# Redesigning an antibody interface against a cyclophilin-like fold protein

The starting design is an antibody Fv that sits across a loop-rich face of its target, a cyclophilin-like fold protein from Pseudomonadota. All structures and binding effects here are computed, not measured.

Target: MSVRIGTKTFRIDLYDNPTARDLLAKLPLALKANDYPGYDEKVVRLKAPLSMEGAPRGDEPLIPEVGDCEPGNWIAFYYGPIGYWPGKVPLGKIHASIEELLALPDDATVVIEAAK

Starting design: VH: EVQLVQSGAEVKKPGESLKISCKGSGYTSDYPKIGWVRQMPGKGLEWMGIINPYVGLIRYSPSFQGQVTISADKSITTAYLQWSSLKASDTAMYYCARTTAELKGINLVLWGQGTLVTVSS VL: DIVMTQTPLSSPVTLGQPASISCRSSQSLLDKYGLTRLSWLQQRPGQPPRLLIYEASNRLSGVPDRFSGSGAGTDFTLKISRVEAEDVGVYYCMQSGGKPLTFGGGTKVEIK

Binder residues carry H: or L: for the heavy or light chain, target residues have no prefix, and numbering runs sequentially along each chain.

Both chains converge on the target's Tyr36 to Glu41 stretch. H:Lys33 and H:Asn52 hold Asp40, L:Lys32 and L:Tyr33 meet Glu41, and H:Lys104 rests on Trp85. Each design is compared with the template, meaning the best design so far.

## H:Gly105 to Val, L:Lys99 to Trp

H:Gly105 grazes Gly38 and Tyr39, while L:Lys99 lies against Pro37 and pairs with Asp106. These substitutions are expected to weaken binding, so the template stays. No reliable pose emerges, though losing the salt bridge is a plausible cost.

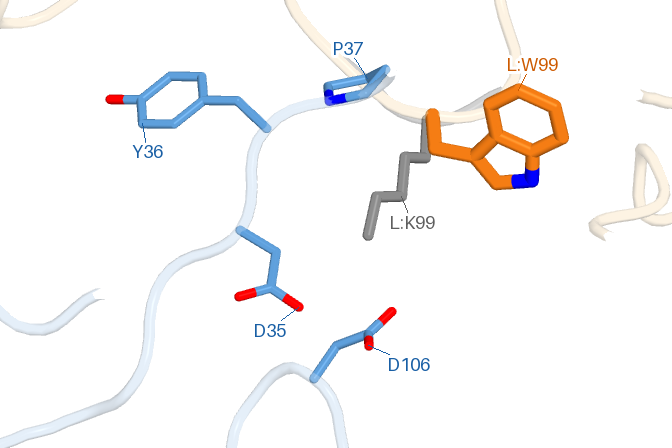
L:Lys99 to Trp, overlaid on the template pose near Pro37 and Asp106, with the old side chain gray, the new orange and target residues blue. These views use one predicted model apiece and draw its polar contacts as dashes; some don't hold up in repeat predictions, and the text doesn't count them.

## H:Tyr31 to Lys, L:Leu101 to Phe

H:Tyr31 contacts Pro81, and L:Leu101 contacts Pro37. If both substitutions were made, binding would probably improve, and this becomes the template. H:Lys31 has no lasting contact and L:Phe101 only brushes Gly38. The benefit may be indirect, since H:Val55 now reaches Ile98 and H:Leu57 reaches Tyr79.

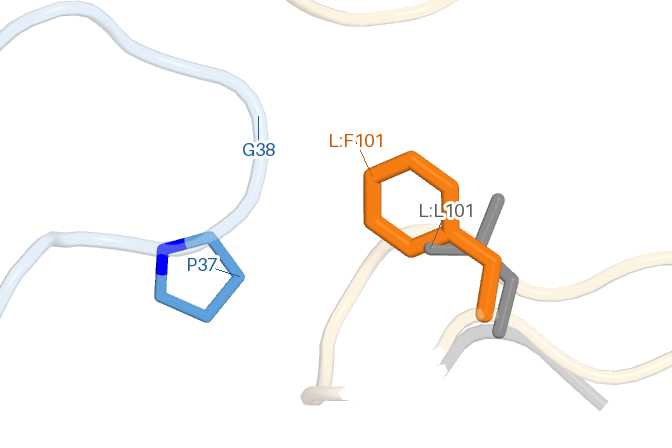
L:Leu101 to Phe beside Pro37 and Gly38.

## H:Lys104 to Ala, L:Tyr33 to Val

H:Lys104 rests on Trp85 and hydrogen-bonds to the Tyr84 backbone. L:Tyr33 nestles among Tyr39, Cys69 and Trp85, hydrogen-bonding to Glu41 and Lys88. Together, the substitutions give a much lower predicted affinity and are dropped. The pose is uncertain, but neither short side chain could supply those bonds.

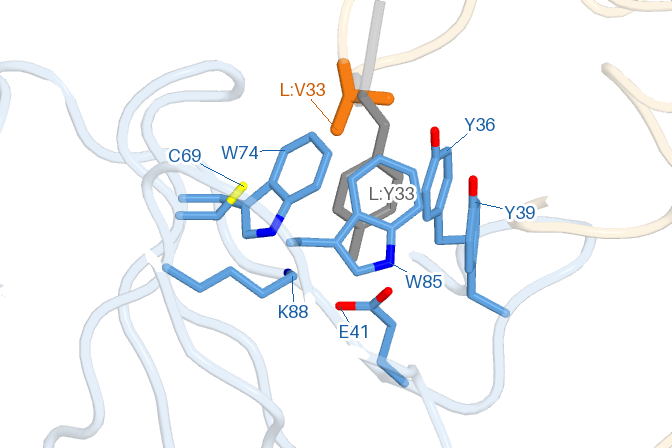
L:Tyr33 to Val among Tyr39, Glu41, Trp85 and Lys88.

## H:Leu57 to Ser, H:Ile106 to Val

H:Leu57 leans on Tyr79 and Leu102, and H:Ile106 on Gly38. This pair is expected to improve binding and is carried forward. H:Ser57 still touches Leu102 and H:Val106 still touches Gly38, while H:Val55 leaves Ile98. These contacts do not explain the gain.

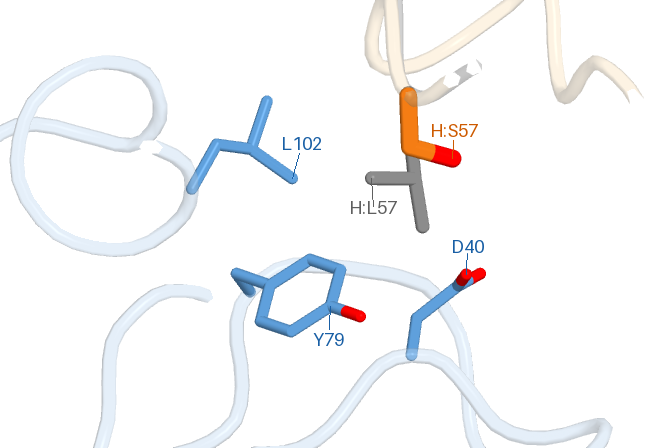
H:Leu57 to Ser near Asp40, Tyr79 and Leu102.

## H:Lys33 to Arg, L:Lys32 to Tyr

H:Lys33 bonds to Asp40 and the Gly38 backbone. L:Lys32 lies against Tyr36 and Trp74 and pairs with Glu41, close to the like-charged Lys88. With these substitutions, binding would probably be compromised, so the template stands.

H:Arg33 keeps its partners and adds Tyr39 and Pro81. L:Tyr32 gains Val43 and Cys69 but trades the Glu41 salt bridge for a hydrogen bond, and L:Asp31 switches its hydrogen bond from Tyr39 to Tyr36. The added bulk may disturb this polar network.

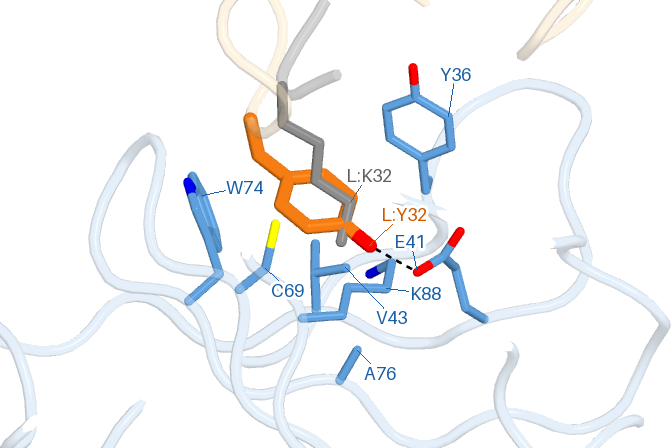
L:Lys32 to Tyr among Tyr36, Glu41, Val43 and Trp74.

## L:Tyr33 to Asn, L:Gly97 to Lys

L:Tyr33 links Glu41 and Lys88, and L:Gly97 skims Pro37. Introduced together, the substitutions sharply reduce modelled affinity and are discarded. No dependable pose results. Asparagine probably lacks the ring's reach, and lysine may crowd Pro37.

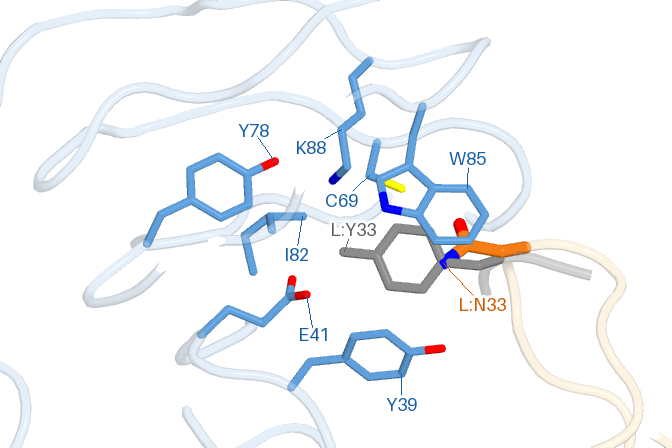
L:Tyr33 to Asn, overlaid on the template pose near Tyr39, Glu41 and Lys88.

## H:Asn52 to Lys, L:Lys99 to Val

H:Asn52 hydrogen-bonds to Asp40, while L:Lys99 engages Pro37, Asp106 and the Asp35 backbone. These substitutions are expected to weaken binding greatly and are not kept.

The pose shifts. H:Lys52 leaves Asp40 for Asp35, Tyr79 and the nearby backbone, L:Val99 retains only Pro37, and H:Lys33 loses its bond to Gly38. The new contacts apparently cannot replace the original anchors.

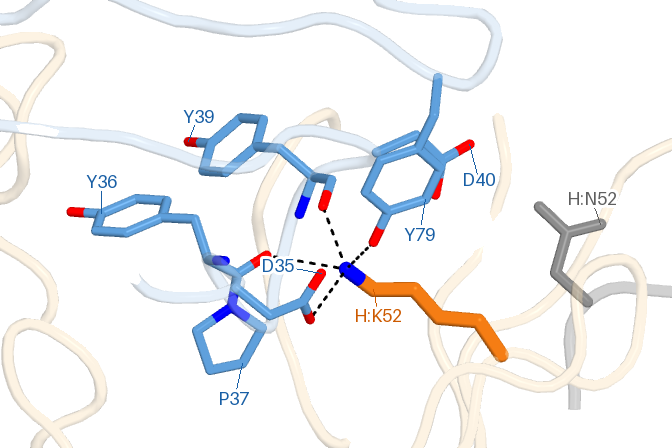
H:Asn52 to Lys near Asp35, Asp40 and Tyr79.

## H:Lys33 to Arg, L:Gly97 to Leu

H:Lys33 holds Gly38 and Asp40, and L:Gly97 sits at the edge of Pro37. If both were replaced this way, binding would probably be severely compromised, so the template remains. The pose is unresolved. H:Arg33 allowed a defined pose earlier, which casts suspicion on bulk replacing L:Gly97.

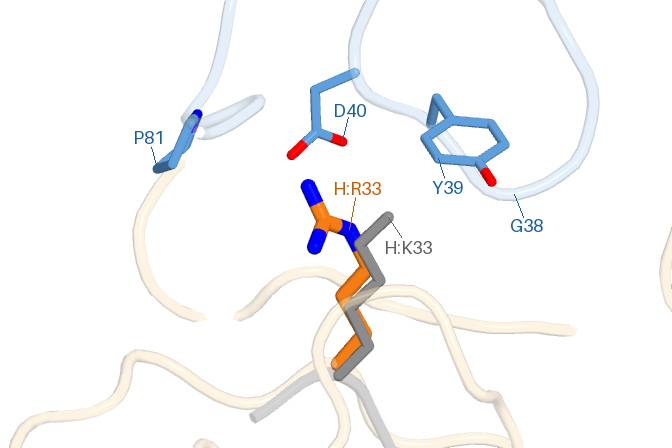
H:Lys33 to Arg, overlaid on the template pose near Gly38 and Asp40.

## L:Arg37 to Met, L:Gly98 to Lys

L:Arg37 lightly touches Tyr39, as L:Gly98 does Pro37. The substitutions give a far lower computed affinity and are set aside. No trustworthy pose emerges, and such faint contacts explain little. Perhaps the binder's loops depend on these residues for their shape.

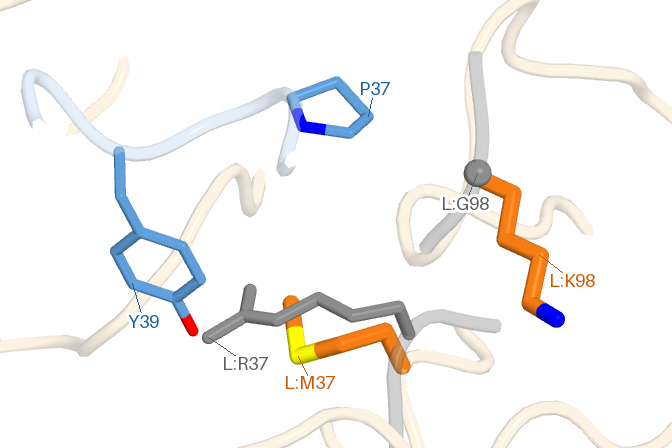
L:Gly98 to Lys and L:Arg37 to Met beside Pro37 and Tyr39.

## L:Lys32 to His, L:Pro100 to Ala

L:Lys32 pairs with Glu41 near Lys88, while L:Pro100 has no persistent target contact. The pair is expected to improve binding, and this design becomes the template.

L:His32 fits among Tyr36, Tyr39, Val43 and Trp74 and hydrogen-bonds to Glu41, while L:Ala100 grazes Pro37. H:Trp47 and H:Ile50 close onto Pro37 and H:Ser57 bonds to Asp40, although H:Lys33 loses its salt bridge. Histidine may ease repulsion from Lys88 with less bulk than tyrosine, but removing the proline could matter as much.

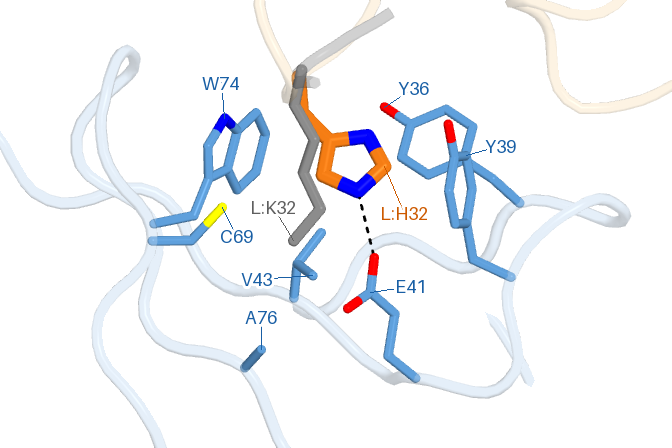
L:Lys32 to His among Tyr36, Tyr39, Glu41 and Trp74.

## H:Lys104 to Val, L:Asp31 to Val

H:Lys104 holds Tyr84 and Trp85, and L:Asp31 hydrogen-bonds to Tyr39. If both became valine, binding would probably suffer badly, so neither is adopted. The binder cannot be placed reliably, possibly because valine's side chain can make neither hydrogen bond.

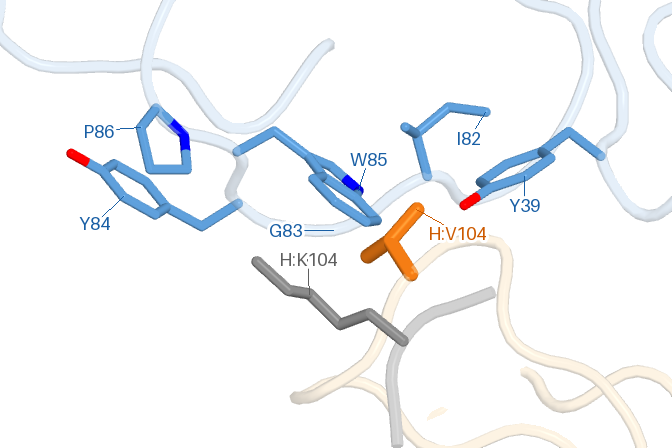
H:Lys104 to Val near Tyr84 and Trp85.

## H:Lys104 to Tyr, L:Lys99 to Asn

H:Lys104 bonds to the Tyr84 backbone. In this template, L:Lys99 bonds to Asn34, rests on Tyr36 and pairs with Asp107. The substitutions give a much poorer predicted affinity and are dropped.

H:Tyr104 keeps Trp85 and adds Tyr39, Asp40, Glu41 and Ile82, but loses Tyr84. L:Asn99 merely brushes Tyr36 and Pro37. Losing the lysines' polar links probably outweighs the added contacts.

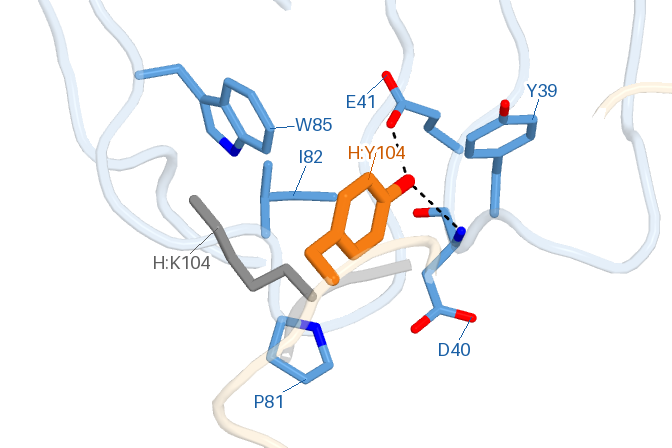
H:Lys104 to Tyr near Tyr39, Glu41 and Trp85, with the template overlaid on the new pose.

## H:Gly56 to Glu, L:Lys99 to Val

H:Gly56 just reaches Leu102, and L:Lys99 engages Asn34, Tyr36 and Asp107. These substitutions are expected to weaken binding substantially, leaving the template unchanged. H:Glu56 finds no stable partner, and L:Val99 keeps only Tyr36. Both make the binder more negative, which probably suits this acidic surface poorly.

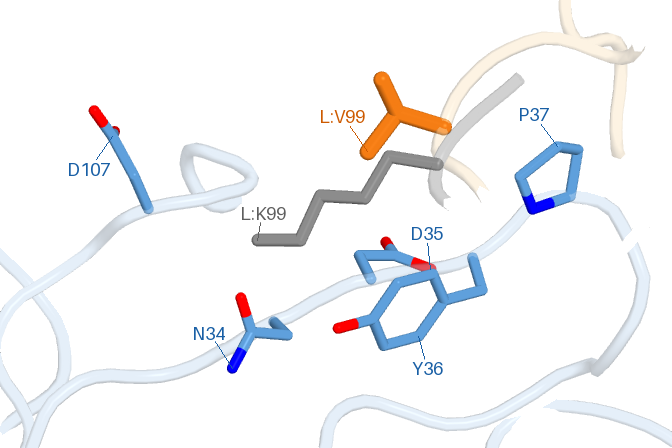
L:Lys99 to Val near Asn34, Tyr36 and Asp107.

## H:Lys104 to Met, L:Lys99 to Tyr

H:Lys104 contacts Tyr84 and Trp85, and L:Lys99 bridges Asn34 and Asp107. If these substitutions were made, binding would probably be far weaker, so the template holds. No convincing pose emerges. Methionine offers similar length without the amine and tyrosine cannot form the salt bridge, so the charged tips may be what matters.

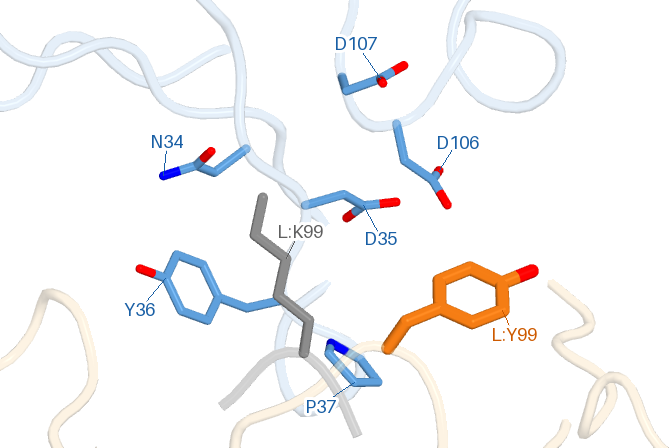
L:Lys99 to Tyr near Asn34, Tyr36 and Asp107.

## The best design and what this target wants

The best design carries H:Tyr31 to Lys, H:Leu57 to Ser, H:Ile106 to Val, L:Lys32 to His, L:Pro100 to Ala and L:Leu101 to Phe. It is predicted to bind far better than the start, with a confidently modelled interface.

Final design: VH: EVQLVQSGAEVKKPGESLKISCKGSGYTSDKPKIGWVRQMPGKGLEWMGIINPYVGSIRYSPSFQGQVTISADKSITTAYLQWSSLKASDTAMYYCARTTAELKGVNLVLWGQGTLVTVSS VL: DIVMTQTPLSSPVTLGQPASISCRSSQSLLDHYGLTRLSWLQQRPGQPPRLLIYEASNRLSGVPDRFSGSGAGTDFTLKISRVEAEDVGVYYCMQSGGKAFTFGGGTKVEIK

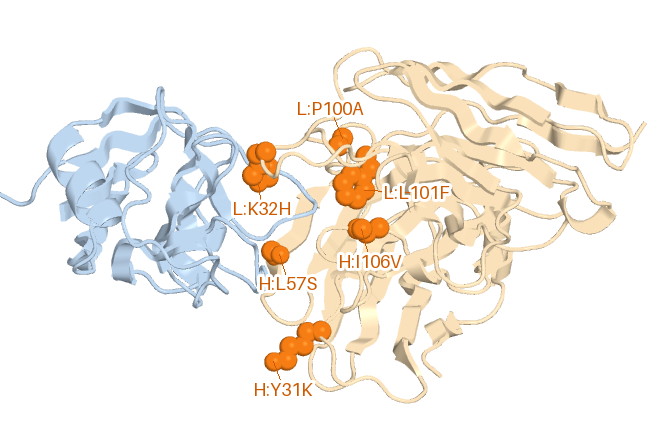
The final complex, with the target pale blue, the binder pale orange and side chains that differ from the start as orange spheres.

Because substitutions come in pairs, individual preferences are inferences. The predictions favor keeping H:Lys104 against Tyr84 and Trp85, L:Lys99 by Asp106 and Asp107, and L:Tyr33 between Glu41 and Lys88. They also favor a compact polar ring, L:His32, beside Glu41.

Around Gly38 and Asp40, they favor hydrogen-bond donors (H:Lys33, H:Asn52 and H:Ser57), with positive H:Arg59 reaching Asp35 and Asp106. Pro37 suits hydrophobic cover from H:Trp47, H:Ile50 and L:Phe101. They disfavor large side chains replacing L:Gly97 or L:Gly98, and extra packing bought at the expense of the lysine and tyrosine anchors.